Fitting a helical minibinder to CdiIo1

How can a small protein cover oily side chains when negative charges lie right beside them? That is the problem posed by this site on CdiIo1, from Pseudomonas, where leucines, valines and aromatic rings mingle with glutamates. Burying nonpolar surface is generally favorable, but burying a charge without a partner is costly.

The target sequence: MNSSCQHVLCGLVDFSKKLPDNVVKVKKGMTFFVERSALYSLSILKLLFFVSVNSSAKKIFFCFLVAQKNKFEISSVYEVDLLEINFTEIENRLCALYEKHVLVGEVGRIVAFSDMVSWVLYEEVLEELGVLVMLDETKSVYSNFDFGEFVSREFMMEQADLGLYRKEYVDKLISNY

The starting binder, 63 residues with two helices: MTKEELVTLYLAYRFMAKEAHRQWWDVKRSDPGNKALLEMYEQEIKMNVDKADEFRAMIDAMN

Predicted structure:
Amino acid sequence: MNSSCQHVLCGLVDFSKKLPDNVVKVKKGMTFFVERSALYSLSILKLLFFVSVNSSAKKIFFCFLVAQKNKFEISSVYEVDLLEINFTEIENRLCALYEKHVLVGEVGRIVAFSDMVSWVLYEEVLEELGVLVMLDETKSVYSNFDFGEFVSREFMMEQADLGLYRKEYVDKLISNY
Amino acid sequence: MTKEELVTLYLAYRFMAKEAHRQWWDVKRSDPGNKALLEMYEQEIKMNVDKADEFRAMIDAMN
């Protein structure tokens, strides 16, 4: 049940590290920043499904990890079958899981990936920030999508100037991703 | 206070700070000469971040 995701997660993420460090183990092709639970964004969900289908994936896993210091434990896994896509249902289910488990402090990290592992989405709840790492994908895969849902590096630098994040945190994050 | 309560309060104050930043961003684009309004939102951001930081320190102390 959770054991297959556990092996994949250990290969994808170094759980001894936290942002802004390089926590994603796979080689980065394109990187994007997402703010406040990218899992709610319909446009980001559609992008992830499109990239997954283009890599012949059949499933996407959303892994909710217990809030723990330097340790890794799966709280729950939401598995999506790409052959039975209903974006409204998926969005509603992800919002419900977030409200039930994440906003009450049970979950500290969220990691999503496809069964072909063509991308990894990694989010830290308390930072309200995540990274989406695409493995060596070409630009043409992304040409039909609105990237306005991603947080630009300029926007994060202004957040640091206004005190929403520490400047050294944002500088390191931009440097590493 | 429980860790659950602290995380809820932390995230609530973070949300209010980020909403104030979005309002600041809108003013910066539509009325950049309005220094008084920009400063008001900057102060709102600071106040909410300071409260969130208090709760974050308590959360971090539990770990």
């Amino acid at each position: 049940m959770n054991s297959s995701c556990q092996h994949v997660l250990c290969g994808l993420v170094d759980f001894s590290k936290k942002l802004p460090d390089n926590v994603v183990k796979v080689k980065k092709g394109m990187t994007f920043f997402v703010e406040r639970s990218a899992l709610y964004s319909l446009s980001i969900l559609k992008l992830l499904f499109f990239v997954s289908v283009n890599s012949s994936a059949k499933k996407i896993f959303f892994c909710f990890l217990v809030a723990q210091k330097n340790k890794f434990e799966i709280s729950s896994v939401y598995e999506v079958d790409l052959l039975e896509i209903n974006f409204t249902e998926i969005e509603n289910r992800l919002c419900a899981l977030y409200e039930k488990h994440v906003l009450v402090g049970e979950v500290g990290r969220i990691v999503a990936f496809s069964d072909m592992v063509s991308w990894v989405l990694y989010e830290e709840v308390l930072e309200e920030l995540g990274v989406l790492v695409m493995l060596d994908e070409t630009k043409s895969v992304y040409s039909n999508f609105d990237f306005g849902e991603f947080v630009s590096r300029e926007f994060m630098m202004e957040q640091a100037d206004l005190g929403l994040y520490r400047k050294e945190y944002v500088d390191k994050l931009i440097s590493n991703y | 206070m429980t860790k659950e309560e602290l995380v809820t309060l932390y995230l609530a104050y973070r949300f209010m700070a980020k909403e104030a930043h979005r309002q600041w961003w809108d003013v910066k684009r539509s009325d950049p000469g309005n220094k008084a309004l920009l400063e008001m939102y900057e102060q709102e951001i600071k106040m909410n971040v300071d409260k969130a930081d208090e709760f974050r320190a308590m959360i971090d102390a539990m770990n």

Every structure and binding change here comes from a computational model, and none has been observed experimentally. In each round a script makes one or more swaps in the reference, the best binder so far, which is initially the starting design.

Round 1. What does p.Leu11Arg/p.Arg14Lys do in the binder's first helix? Leu11 rests against target Glu128, while Arg14 forms a salt bridge with that glutamate and a hydrogen bond to the backbone of target Leu164.

Prediction: the modelled interface deteriorates. Arg11 pairs with Glu128 and meets target Leu103, but Lys14 only grazes the surface. The new salt bridge may not repay the loss of Arg14's bonds, though the two swaps cannot be separated.

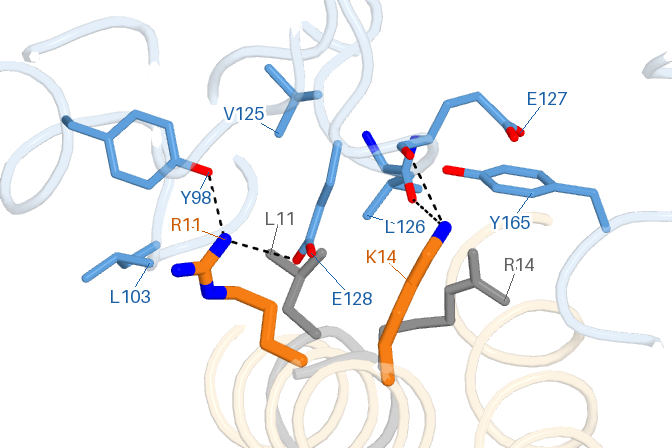
p.Leu11Arg/p.Arg14Lys near target Leu103 and Glu128, with old side chains in gray, new ones in orange and target residues in blue. These views use one predicted model apiece and draw its polar contacts as dashes; the description keeps to bonds found in a majority of the models.

Round 2. How does p.Leu11Phe fare, putting a ring in place of the leucine beside target Glu128?

Prediction: the modelled interface improves, and this design becomes the reference. Phe11 keeps the Glu128 contact and reaches target Arg36, Leu103, Val125 and Leu126. The larger side chain probably covers a mostly nonpolar patch that leucine left open.

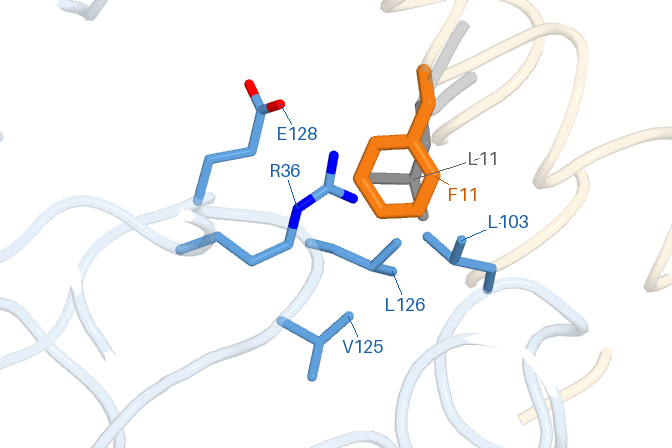
p.Leu11Phe among target Arg36, Leu103, Val125, Leu126 and Glu128.

Round 3. What happens when p.Tyr10Phe removes a hydroxyl? The binder's Tyr10 lies against target Leu126 and hydrogen bonds to its backbone.

Prediction: the modelled interface holds steady, and Tyr10 stays. Phe10 loses the bond but still leans on Leu126, suggesting that the hydroxyl adds little.

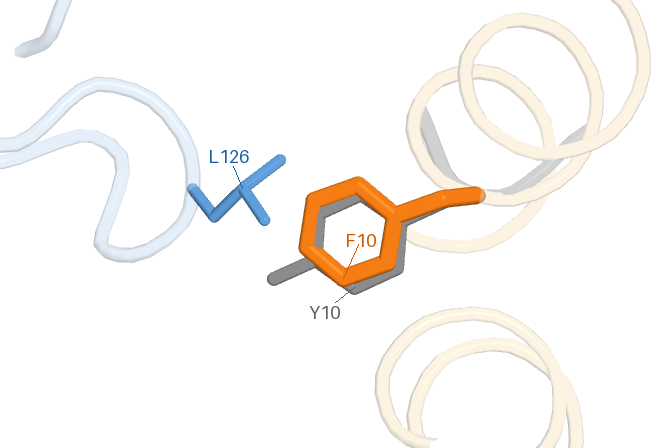
p.Tyr10Phe beside target Leu126.

Round 4. What comes of p.Arg14Ile/p.Glu42Gln, one swap in each helix? Arg14 links target Glu128 and Leu164, and Glu42 touches target Leu162.

Prediction: the modelled interface deteriorates sharply. Gln42 keeps its contact and adds a hydrogen bond to the backbone of target Asp161, while Ile14 merely brushes Glu128. The lost arginine bonds are the likelier cause, although neither swap is tested alone.

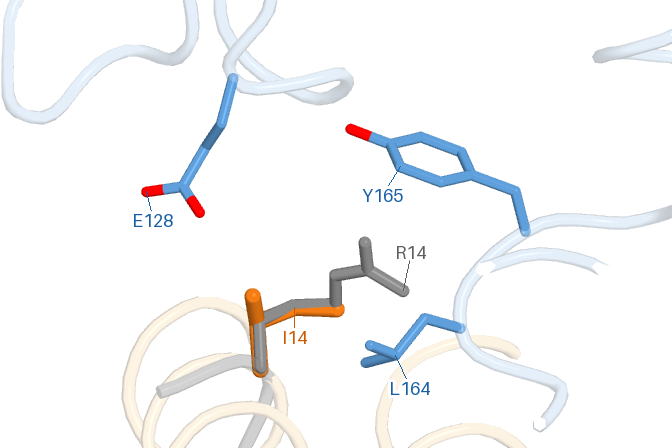
p.Arg14Ile near target Glu128, Leu164 and Tyr165.

Round 5. How does the first helix respond to p.Arg14Leu/p.Lys18Asn? Both original residues form salt bridges with target Glu128.

Prediction: a large deterioration of the modelled interface. Leu14 and Asn18 make only glancing contacts. Together the swaps strip Glu128 of its positive partners, which plausibly makes it costly to cover.

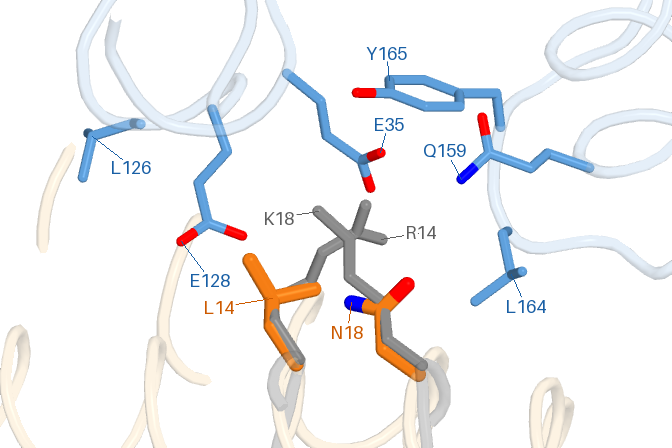
p.Arg14Leu/p.Lys18Asn near target Glu35, Glu128 and Leu164.

Round 6. What if p.Phe11Glu places an acid where the ring meets target Arg36, Leu103, Val125, Leu126 and Glu128?

Prediction: the modelled interface deteriorates. Glu11 forms a salt bridge with Arg36 but gives up the ring's packing. Nonpolar coverage seems worth more here than an ion pair.

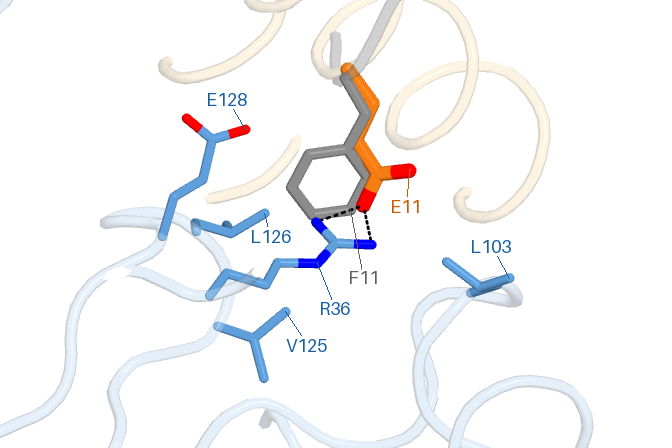
p.Phe11Glu among target Arg36, Leu103, Val125, Leu126 and Glu128.

Round 7. Does p.Ile59Val matter? Ile59, late in the binder's second helix, just skims target Leu126.

Prediction: the modelled interface is essentially unchanged, so the reference stands. Val59 skims the same leucine, and there was probably little contact to lose.

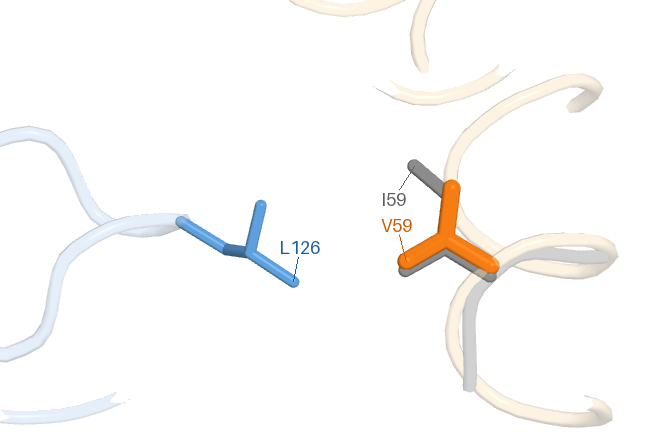
p.Ile59Val near target Leu126.

Round 8. What does a charge reversal, p.Glu42Lys, do where the second helix touches target Leu162?

Prediction: no appreciable shift in the modelled interface, and Glu42 stays. Lys42 lies against Leu162 too, so this contact likely depends on the side chain's carbon stem more than its charged tip.

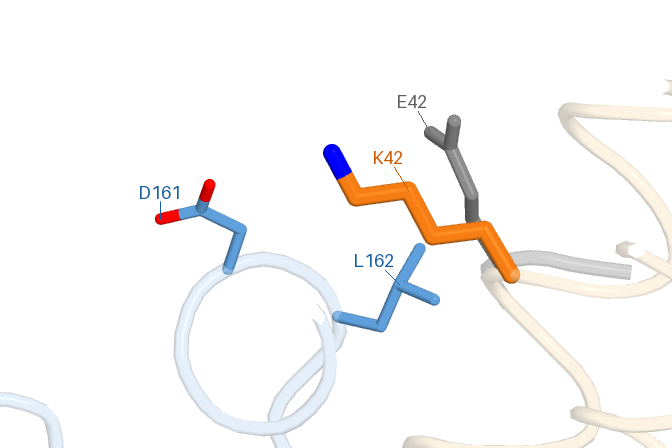
p.Glu42Lys near target Asp161 and Leu162.

Round 9. What follows from p.Lys3Gln/p.Arg56Ala? The binder's Lys3 hydrogen bonds to the backbone of target Gly105. Its Arg56 lies on target Leu126 and pairs with target Glu127.

Prediction: the modelled interface deteriorates. Gln3 touches Gly105 without the bond, and Ala56 makes no lasting contact. A new salt bridge from binder Asp60 to target Lys69 apparently fails to compensate, and either swap could be responsible.

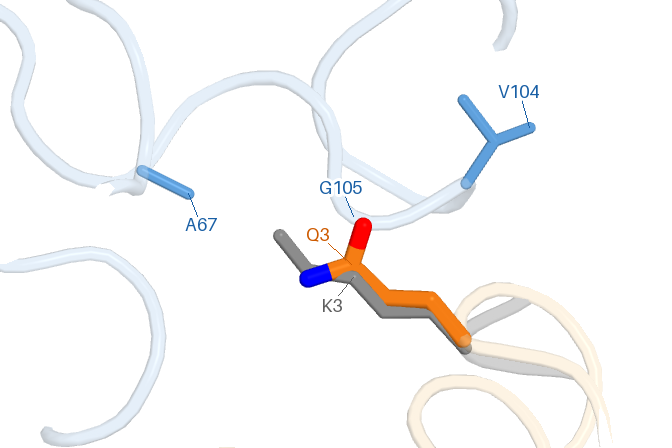
p.Lys3Gln near target Ala67, Val104 and Gly105.

Round 10. How does p.Asp60Arg play out near the end of the second helix, where Asp60 lightly touches target Lys69 and Leu126?

Prediction: deterioration of the modelled interface, even though Arg60 forms a salt bridge with target Glu127. Farther away, binder His21 and Trp24 lose contacts with target Glu158. The binder may sit differently, but the local contacts do not explain the result.

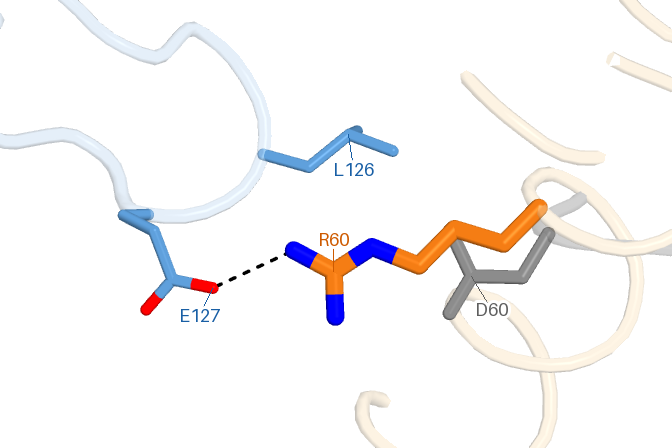
p.Asp60Arg near target Leu126 and Glu127.

Round 11. What is the effect of p.Lys3Arg/p.Ala17Glu in the first helix? Lys3 touches target Gly105 and bonds to its backbone, while Ala17 sits at the edge of target Leu164.

Prediction: the modelled interface deteriorates severely. Arg3 keeps the backbone bond, Glu17 finds no stable partner, and binder Arg14 loses its bond to Leu164 and its packing against target Glu128. An acid one turn from Arg14 might distract or displace it, though Arg3 may contribute too.

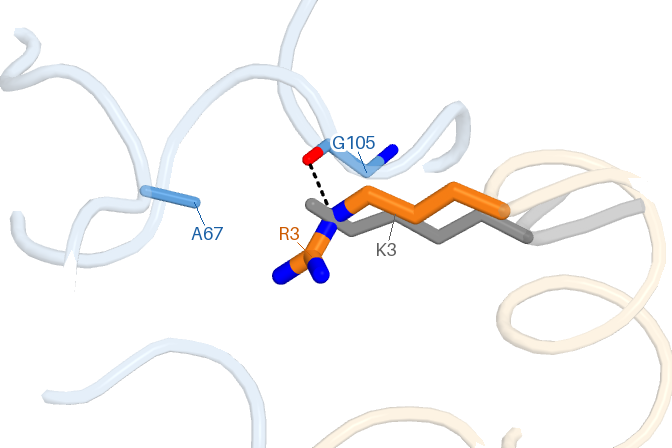
p.Lys3Arg near target Ala67 and Gly105.

Round 12. What happens when p.Glu4Ala shortens the binder side chain resting on target Val104?

Prediction: the modelled interface stays about level, and the reference is kept. Ala4 still meets Val104, now joined by binder Val7. The acid appears dispensable.

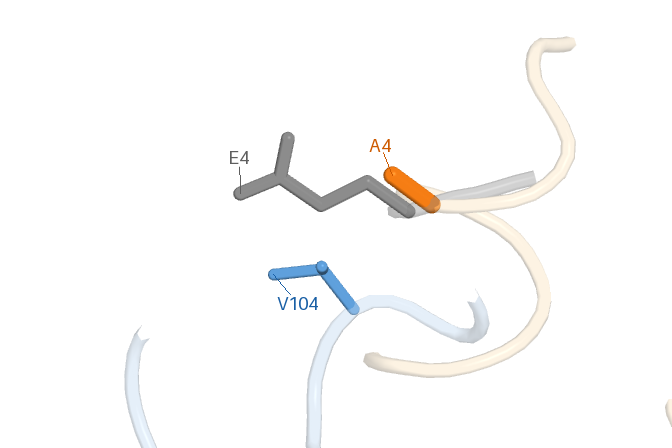
p.Glu4Ala near target Val104.

Round 13. How about p.Asp60Glu, which lengthens the binder's acid on the fringe of target Lys69 and Leu126?

Prediction: little changes in the modelled interface, so Asp60 remains. Glu60 is just as loosely engaged, consistent with a peripheral position that accepts either acid.

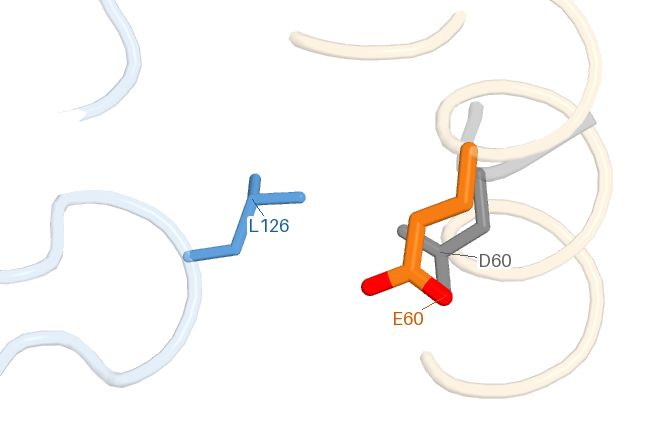
p.Asp60Glu near target Leu126.

Round 14. Where does p.Arg14Pro/p.His21Tyr lead? Arg14 bonds to target Glu128 and Leu164. His21, also in the first helix, nestles against target Phe155, Leu162 and Leu164 and hydrogen bonds to target Glu158.

Prediction: the modelled interface deteriorates. Tyr21 keeps the nonpolar contacts and adds target Gln159, but lacks the Glu158 bond. Pro14 hardly reaches Glu128, and binder Lys18 loses its salt bridge there. Proline also tends to disrupt helices, so it could mask any benefit from tyrosine.

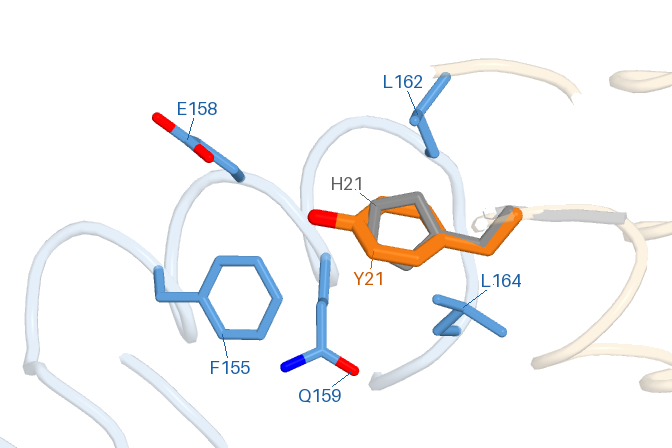
p.His21Tyr among target Phe155, Glu158, Gln159, Leu162 and Leu164.

Round 15. What does p.Arg14Met do alone, putting a long, neutral chain where arginine bonds to target Glu128 and Leu164?

Prediction: the modelled interface deteriorates. Met14 makes only faint contact with either residue. This swap isolates the position and suggests that length is not enough. As with the other replacements here, the missing feature is probably arginine's charged, hydrogen-bonding guanidinium group.

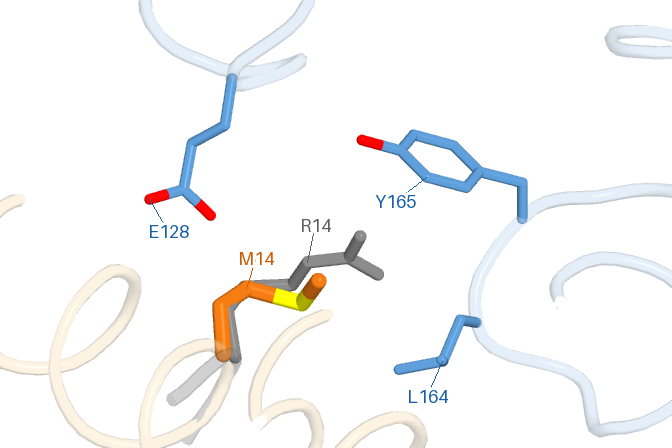
p.Arg14Met near target Glu128, Leu164 and Tyr165.

Round 16. How does p.Lys18His/p.His21Phe fare? Lys18 pairs with target Glu128, while His21 touches target Phe155, Leu162 and Leu164 and bonds to target Glu158.

Prediction: the modelled interface improves, making this the new reference. His18 hydrogen bonds to Glu128 and settles against target Glu35, Leu164 and Tyr165. Phe21 gives up the hydrogen bond but spreads across Phe155, Glu158, Gln159, Leu162 and Leu164. The pair seems to add packing while still satisfying Glu128, though neither swap can be credited alone.

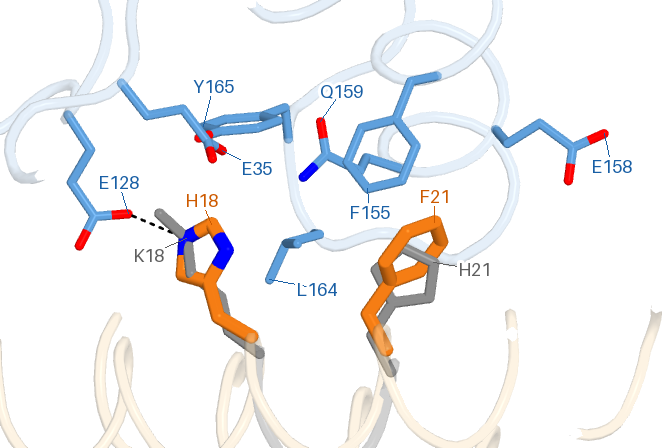
p.Lys18His/p.His21Phe near target Glu35, Glu128, Phe155, Leu164 and Tyr165.

Round 17. What if p.Glu4Met replaces the binder's acid beside target Val104 with a nonpolar chain?

Prediction: the modelled interface is much the same, and Glu4 stays. Met4 touches Val104 just as glutamate and alanine do, so this contact seems indifferent to side-chain type.

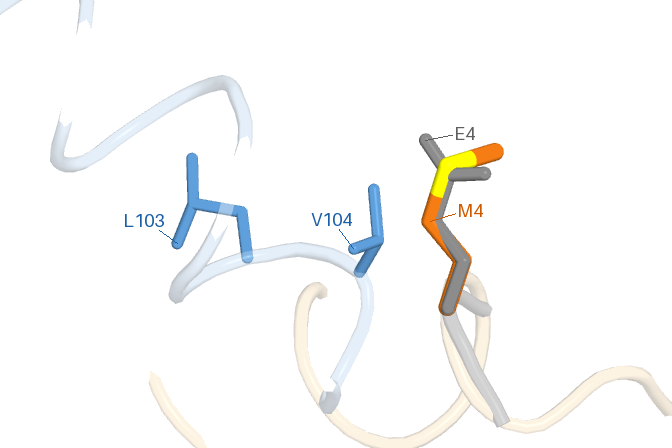
p.Glu4Met near target Leu103 and Val104.

Round 18. What results from p.Tyr10Leu, at the binder ring that lies on target Leu126 and bonds to its backbone?

Prediction: the modelled interface deteriorates. Leu10 still touches Leu126, but without the bond. Binder His18 and Arg56 also lose their hydrogen bonds to target Glu128 and Leu126, respectively. Since phenylalanine was tolerated in an earlier reference, the ring's shape probably helps seat the binder.

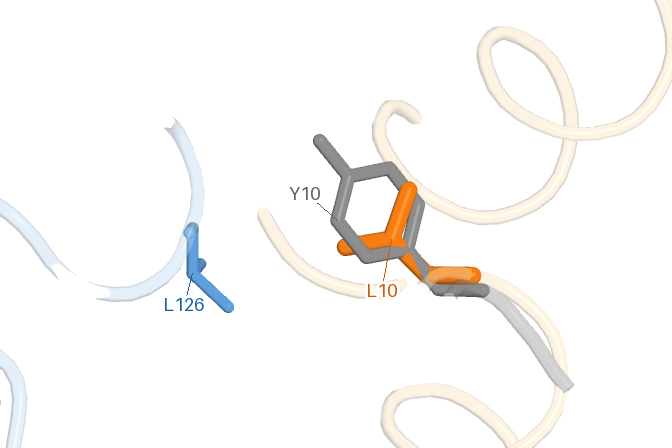
p.Tyr10Leu beside target Leu126.

Round 19. Does p.Asn63Ser make a difference at the binder's tail, where Asn63 brushes target Ala67, Lys69 and Leu126?

Prediction: the modelled interface is effectively unmoved, and the swap is not kept. Ser63 has no persistent contact, suggesting that this residue contributes little.

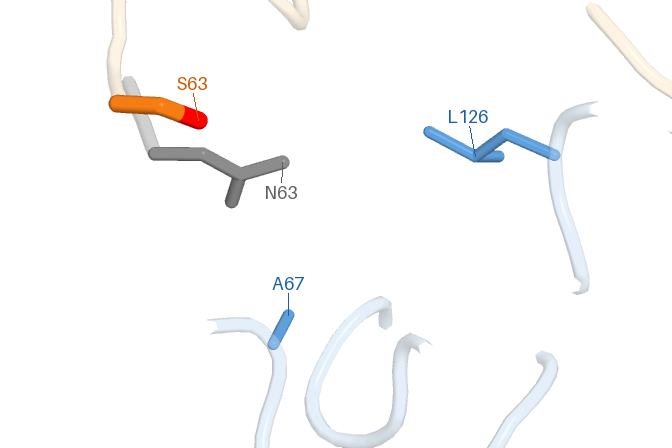
p.Asn63Ser near target Ala67 and Leu126.

The best design is the reference from round 16, carrying p.Leu11Phe/p.Lys18His/p.His21Phe. Its interface is confidently modelled and is predicted to be far better than the starting one.

Its sequence: MTKEELVTLYFAYRFMAHEAFRQWWDVKRSDPGNKALLEMYEQEIKMNVDKADEFRAMIDAMN

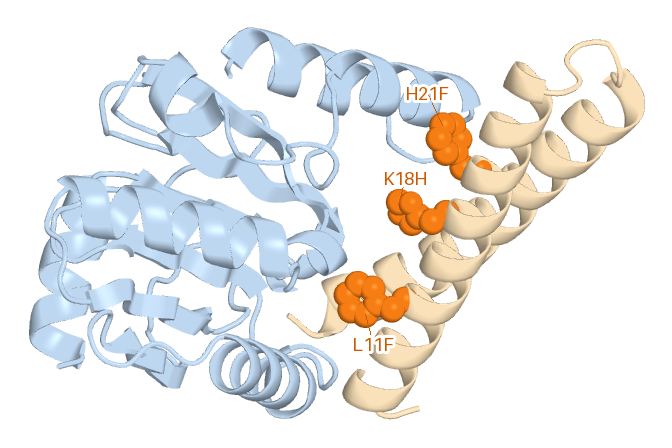
The whole final complex, with the target in pale blue, the binder in pale orange and side chains that differ from the start as orange spheres.

What does CdiIo1 want from a binder? The predictions favor aromatic rings over its nonpolar patches, with polar partners for the glutamate between them. On the binder, that means phenylalanine at 11 against target Leu103, Val125 and Leu126, and tyrosine or phenylalanine at 10 against Leu126. Arginine belongs at 14, linking target Glu128 to the Leu164 backbone. His18 and Phe21 are favored as a pair, bonding to Glu128 and covering the target from Phe155 to Tyr165.

Binder Trp24 and Trp25 extend that coverage, although they were never varied. Lys3 and Arg56, which bond to target Gly105 and Glu127, seem worth keeping, on evidence from paired swaps only. Binder positions 4, 42, 59 and 63 tolerate the changes tried alone.

The predictions argue against replacing Arg14, or putting an acid at 11, leucine at 10 or arginine at 60, and less certainly against an acid at 17. A new salt bridge is no guarantee on this surface: the modelled gains come with broader packing that keeps target Glu128 partnered.